# Nanobody design notes: Peptidase A2 domain-containing protein (Parcubacteria group)

Target sequence: MAWSKYKYTCQADGEGGFACDLPFIVVKLHLGSRTMRVTALIDSGCTTTHIRTDIASALGLDLSAAKEKNSSGITGSAIGKHLKMQIEIEGHGGPFESPAVFIPSLPVPMLLGQNNFFDKFNVKFEKQKASFFIERIAD

Starting nanobody sequence: EVQLVESGGGLVQAGGSLGLSCSASGLVLSAYDVGWYRQAPGKQREFVARITVLGIINYADTVKGRFTISRDNAKNTVYLQMNSLKPEDTAVYYCSSRLLGESPYWGQGTLVTVSS

All structures and outcomes here are computed: each effect reflects how a structure prediction model rated the interface, and none has been tested by experiment. Numbering runs sequentially along each chain and does not follow an antibody scheme.

## I56V

The first candidate carried I56V, a swap in CDR2 of the nanobody that trims one branched aliphatic side chain to a slightly smaller one. The model had not settled on a reliable placement for the starting design, so no target contact could be assigned to Ile56.

Predicted binding was essentially unchanged, and the starting design stayed the running best. Val56 had no dependable placement either, so the contacts cannot explain the result.

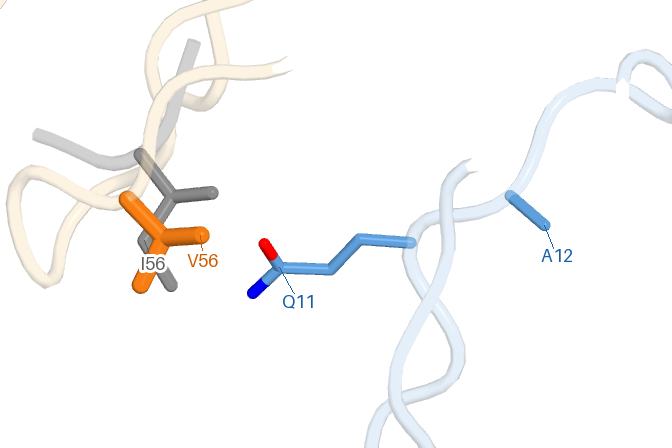
Close-up of I56V, with the old side chain in gray, the new one in orange, and target residues Gln11 and Ala12 in blue. Dashes in these pictures mark polar contacts in a single prediction; the discussion ignores those that don't recur across predictions.

## Y32W

This candidate changed CDR1, replacing Tyr32 with the larger aromatic Trp. As before, the starting design offered no trustworthy contacts for the old residue.

The swap made no real difference in silico, and the starting design was kept. Trp32 also lacked a reliable placement, which leaves nothing at the interface to interpret.

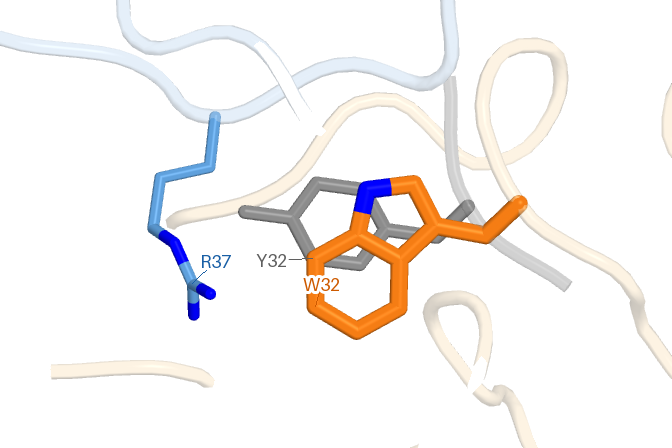
Close-up of Y32W beside target residue Arg37.

## T52N and V53F

Two neighboring CDR2 residues changed together here: Thr52 became Asn, and Val53 became Phe. Neither old residue had a dependable contact with the target.

The pair outperformed the starting design in silico and became the running best. Phe53 now lay against the target's Phe24, Thr39 and Pro109, while Asn52 made no lasting contact. The large aromatic ring probably suits this mostly apolar patch, but the swaps were not tested apart, so the gain belongs to the pair.

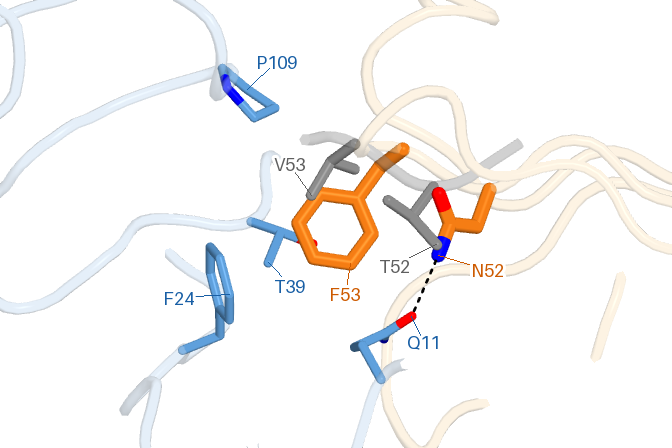
Close-up of T52N and V53F, with target residues Gln11, Phe24, Thr39 and Pro109.

## Y32F

Position 32 in CDR1 came up again, this time with Y32F, which removes only the tyrosine's hydroxyl group. In the running best, Tyr32 made just a light contact with the target's Arg37.

Predicted affinity rose by a large margin, and Y32F was carried forward. Phe32 sat against Val26, Arg37 and Val38 of the target. The whole binding pose also moved: Val2 and Leu27 came to rest on Arg37, and Gly26 formed a backbone-to-backbone hydrogen bond with it. In exchange, Ser30 lost a hydrogen bond to Arg52, Phe53 lost Thr39, and Leu54 lost Phe24. A less polar ring plausibly fits better beside the two valines, though the shift in pose makes it hard to say how much of the gain arose at this position.

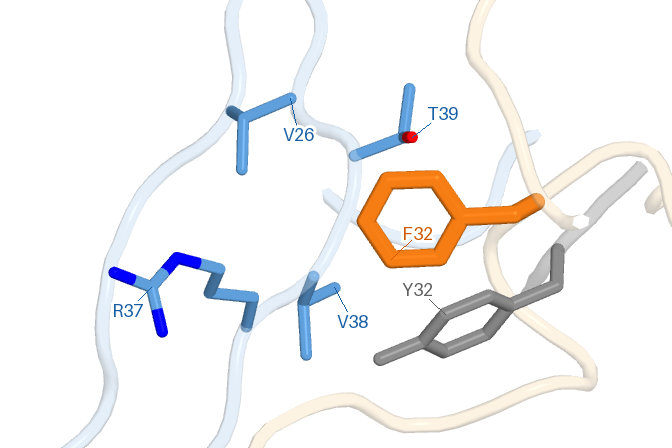
Close-up of Y32F, with target residues Val26, Arg37, Val38 and Thr39.

## L54Y

The next swap, L54Y, put a larger aromatic residue in CDR2, next to Phe53. Leu54 had been resting on the target's Pro107.

The candidate was expected to be a stronger binder than the running best and took its place. Tyr54 itself made only slight contact with Phe24, Pro107 and Val108, but Phe53 regained its contact with Thr39. That recovery may account for part of the gain; the light touches of Tyr54 do not obviously explain it.

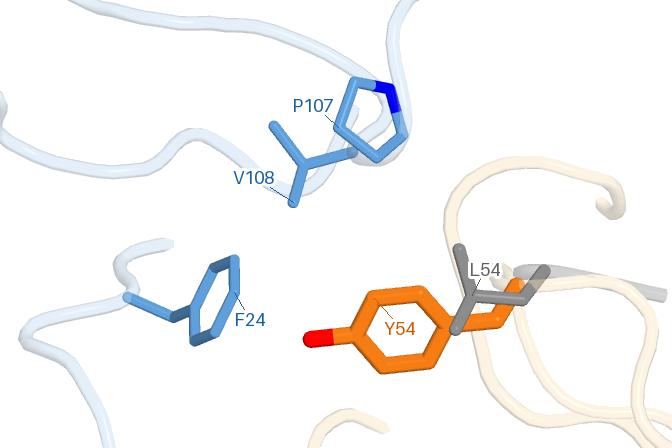
Close-up of L54Y, with target residues Phe24, Pro107 and Val108.

## V28I

V28I added a single carbon to a CDR1 side chain. Val28 was nestled among the target's Met36, Val38, Ile55, Ala58 and Leu59, and its backbone was hydrogen-bonded to the backbone of Arg37.

The candidate underperformed the running best in silico and was set aside. Ile28 kept every one of those contacts, so the contact pattern does not explain the loss. The extra bulk may simply be a poorer fit in a site that valine already filled.

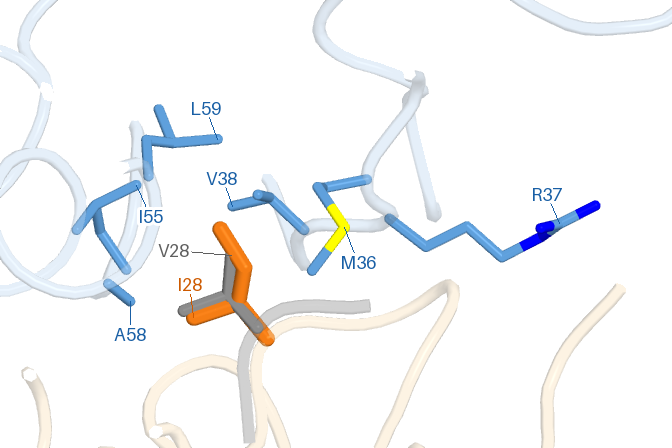
Close-up of V28I, with target residues Met36, Arg37, Val38, Ile55, Ala58 and Leu59.

## Y105I

In CDR3, Y105I exchanged an aromatic residue for an aliphatic one. Tyr105 had only grazed the target's Arg37.

Predicted binding was about level with the running best, which remained in place. Ile105 had no lasting contact. Nearby, Leu100 took up contacts with Phe24, Ile25 and Val26, while Leu99 let go of Phe24 and Ile25, and Leu27 let go of Arg37. These gains and losses may roughly cancel.

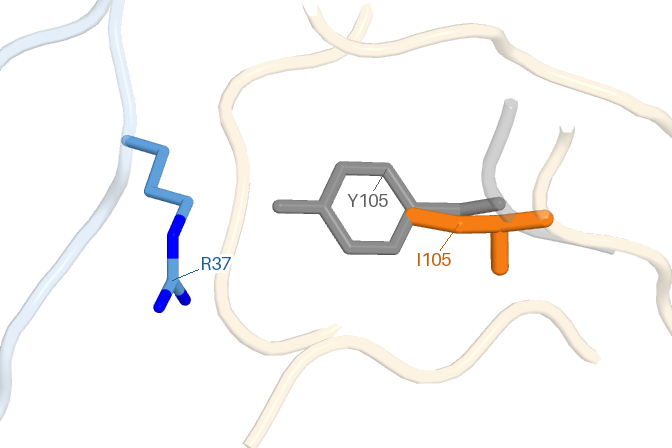
Close-up of Y105I beside target residue Arg37.

## F53H

F53H replaced the CDR2 phenylalanine with a smaller, more polar ring. Phe53 lay against the target's Phe24, Thr39, Val108 and Pro109, and its backbone made a hydrogen bond to Arg52.

This brought a large predicted loss, and the running best was retained. His53 kept the backbone hydrogen bond and the contact with Pro109 but lost Phe24, Thr39 and Val108. Histidine's greater polarity is a likely reason it serves this patch less well.

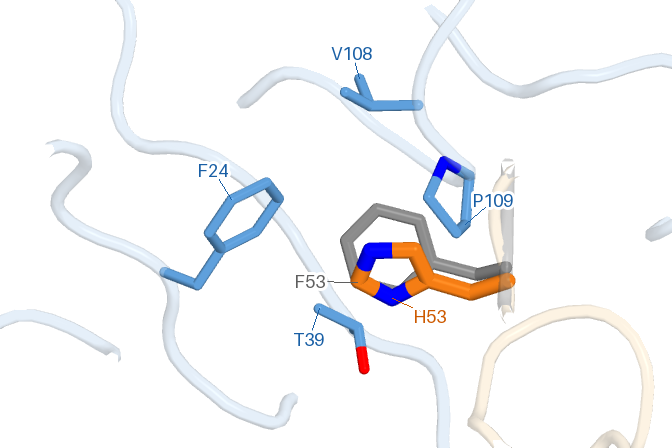
Close-up of F53H, with target residues Phe24, Thr39, Val108 and Pro109.

## L99N

L99N placed a polar side chain of similar size in CDR3. Leu99 had been in contact with Phe24, Ile25, Val26 and Thr39 of the target.

The swap left predicted affinity nearly where it was, so the running best stood. Asn99 brushed only Thr9 and Thr39. Losing so much apolar contact might have been expected to cost more, and the listed contacts do not show what made up for it.

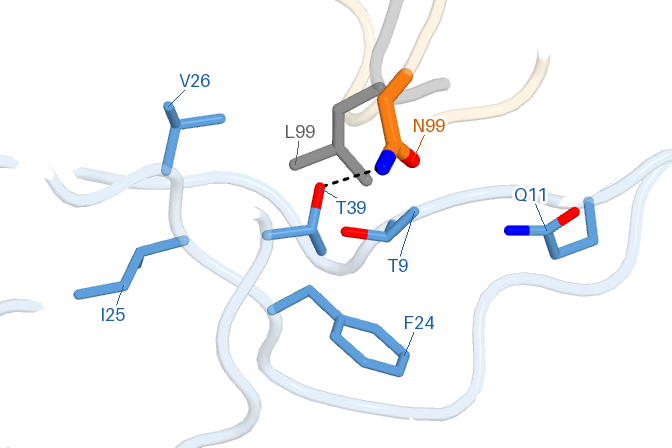
Close-up of L99N, with target residues Thr9, Gln11, Phe24, Ile25, Val26 and Thr39.

## E102S

Also in CDR3, E102S removed a negative charge and shortened the side chain. Glu102 had made only marginal contact with the target's Val26.

No meaningful change in predicted binding followed, and the running best was kept. Ser102 had no lasting contact. With so little interaction there to begin with, a small effect is unsurprising.

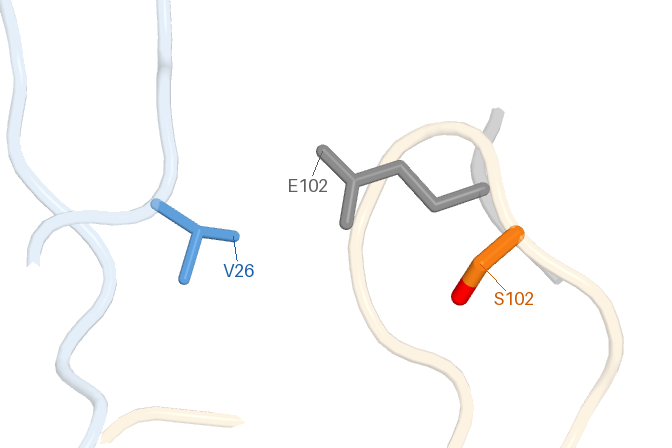
Close-up of E102S beside target residue Val26.

## L99Y

Position 99 was revisited with L99Y, a bulkier, aromatic replacement. The starting point was again Leu99 against Phe24, Ile25, Val26 and Thr39.

This candidate was expected to be a weaker binder than the running best and was not adopted. Tyr99 held on to Val26 alone. Since L99N also gave up most of these contacts without a clear penalty, the added size of tyrosine is a likelier problem than the lost contacts themselves.

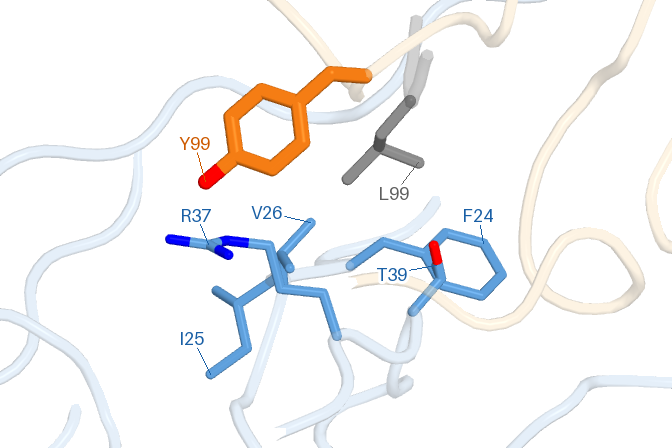
Close-up of L99Y, with target residues Phe24, Ile25, Val26, Arg37 and Thr39.

## S30Y

S30Y put a large aromatic side chain in place of a small CDR1 residue. Ser30 hydrogen-bonded to the target's Arg52 through its backbone and also made a hydrogen bond to Asp54.

Predicted affinity fell sharply, leaving the running best as it was. Tyr30 did find partners: its side chain hydrogen-bonded to the backbone of Asp54 and Ile55 and lay against Asp54, Ile55 and Ala58. But its backbone link to Arg52 was gone, as were Phe53's backbone hydrogen bond to Arg52, Asn73's contact with Asp54 and Leu99's contact with Thr39. The larger side chain probably disturbed its surroundings more than its new contacts could repay.

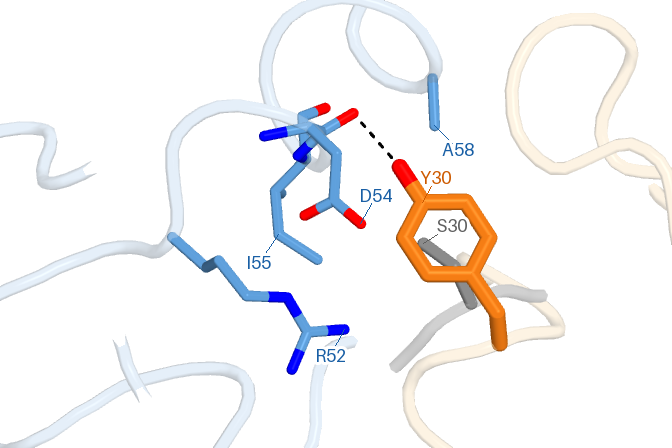
Close-up of S30Y, with target residues Arg52, Asp54, Ile55 and Ala58.

## V28T

V28T tested a side chain close to valine in size but more polar. Val28 still occupied its site among Met36, Val38, Ile55, Ala58 and Leu59, with its backbone bonded to that of Arg37.

The result was a steep predicted loss, and the swap was dropped. Thr28 kept the backbone hydrogen bond but none of the side-chain contacts. Elsewhere, Ser30 gained a hydrogen bond to Arg52 and Ile56 reached Asp13, while Leu27 lost Arg37 and Phe53 lost its backbone hydrogen bond to Arg52. As the two side chains are so alike in size, polarity is the probable culprit.

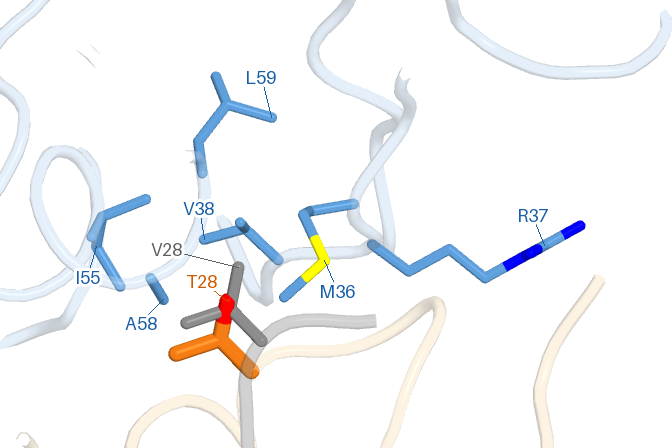
Close-up of V28T, with target residues Met36, Arg37, Val38, Ile55, Ala58 and Leu59.

## Y54R

Y54R exchanged the CDR2 tyrosine for a long, positively charged side chain. Tyr54 had made only slight contact with Phe24, Pro107 and Val108 of the target.

In silico, the candidate performed on a par with the running best, which was kept. Arg54 formed a side-chain hydrogen bond to the backbone of Pro107. That bond may offset the light contacts lost with tyrosine.

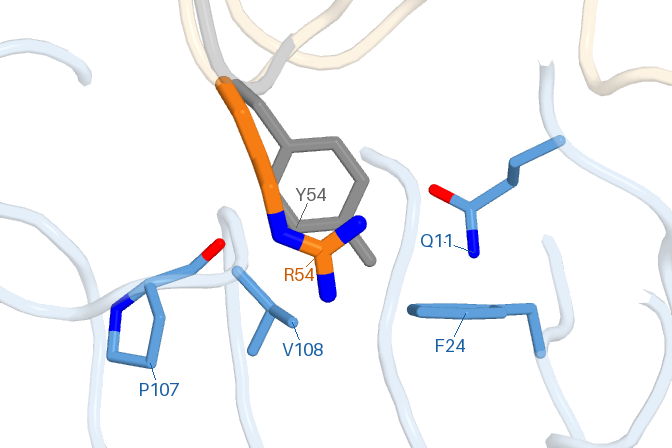
Close-up of Y54R, with target residues Gln11, Phe24, Pro107 and Val108.

## V28T and F32Y

This candidate combined two CDR1 swaps, V28T and F32Y. Val28 held its apolar site and its backbone bond to Arg37, while Phe32 rested on Val26, Arg37 and Val38.

The pair underperformed the running best by a wide margin in silico and was rejected. The model no longer gave a reliable placement for either residue, so there are no new contacts to read. V28T alone had already been heavily penalized, and the share due to F32Y cannot be separated.

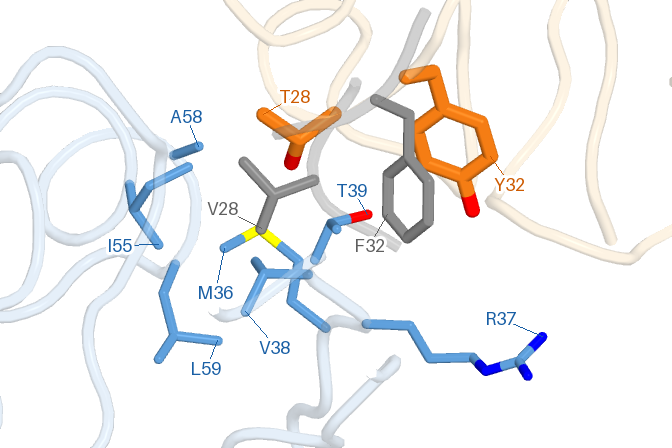
Close-up of V28T and F32Y, with target residues Met36, Arg37, Val38, Thr39, Ile55, Ala58 and Leu59.

## Overall best

The best design overall was the one that emerged from L54Y. It carries T52N, V53F, Y32F and L54Y, and its predicted binding is far better than that of the starting nanobody.

Best nanobody sequence: EVQLVESGGGLVQAGGSLGLSCSASGLVLSAFDVGWYRQAPGKQREFVARINFYGIINYADTVKGRFTISRDNAKNTVYLQMNSLKPEDTAVYYCSSRLLGESPYWGQGTLVTVSS

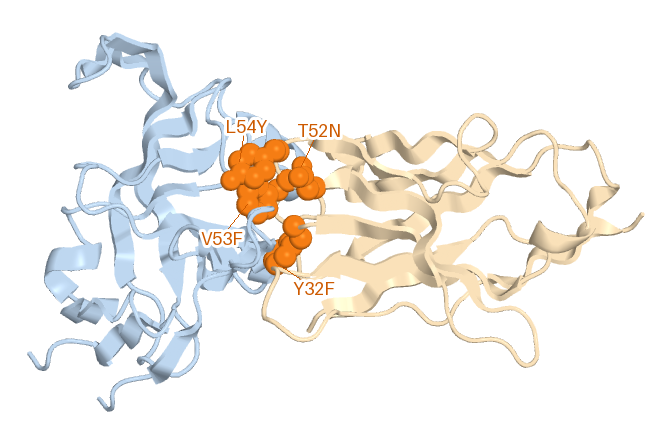
The whole complex, with the target in pale blue, the binder in pale orange, and the side chains that differ from the start as orange spheres.

## What this target wants from a binder

The predictions favor an apolar core built from CDR1 and CDR2. Position 28 carries much of it: valine suits the site formed by the target's Met36, Val38, Ile55, Ala58 and Leu59, isoleucine was somewhat worse, and polar threonine was much worse. Position 53 favors phenylalanine against Phe24, Thr39, Val108 and Pro109, and histidine is best avoided. At position 32, phenylalanine was preferred to tyrosine beside Val26, Arg37 and Val38, although the accompanying shift in pose blurs the cause.

Position 30 favors a small residue. Serine there hydrogen-bonds to Arg52 and Asp54, and bulky tyrosine came at a high predicted cost despite making new contacts.

Other positions look more forgiving. Position 54 accepted tyrosine or arginine equally well, and tyrosine was preferred to leucine. Position 99 tolerated leucine or asparagine but not the larger tyrosine. Changes at 102 and 105 mattered little. The contribution of Asn52 remains open, because T52N was only tried together with V53F.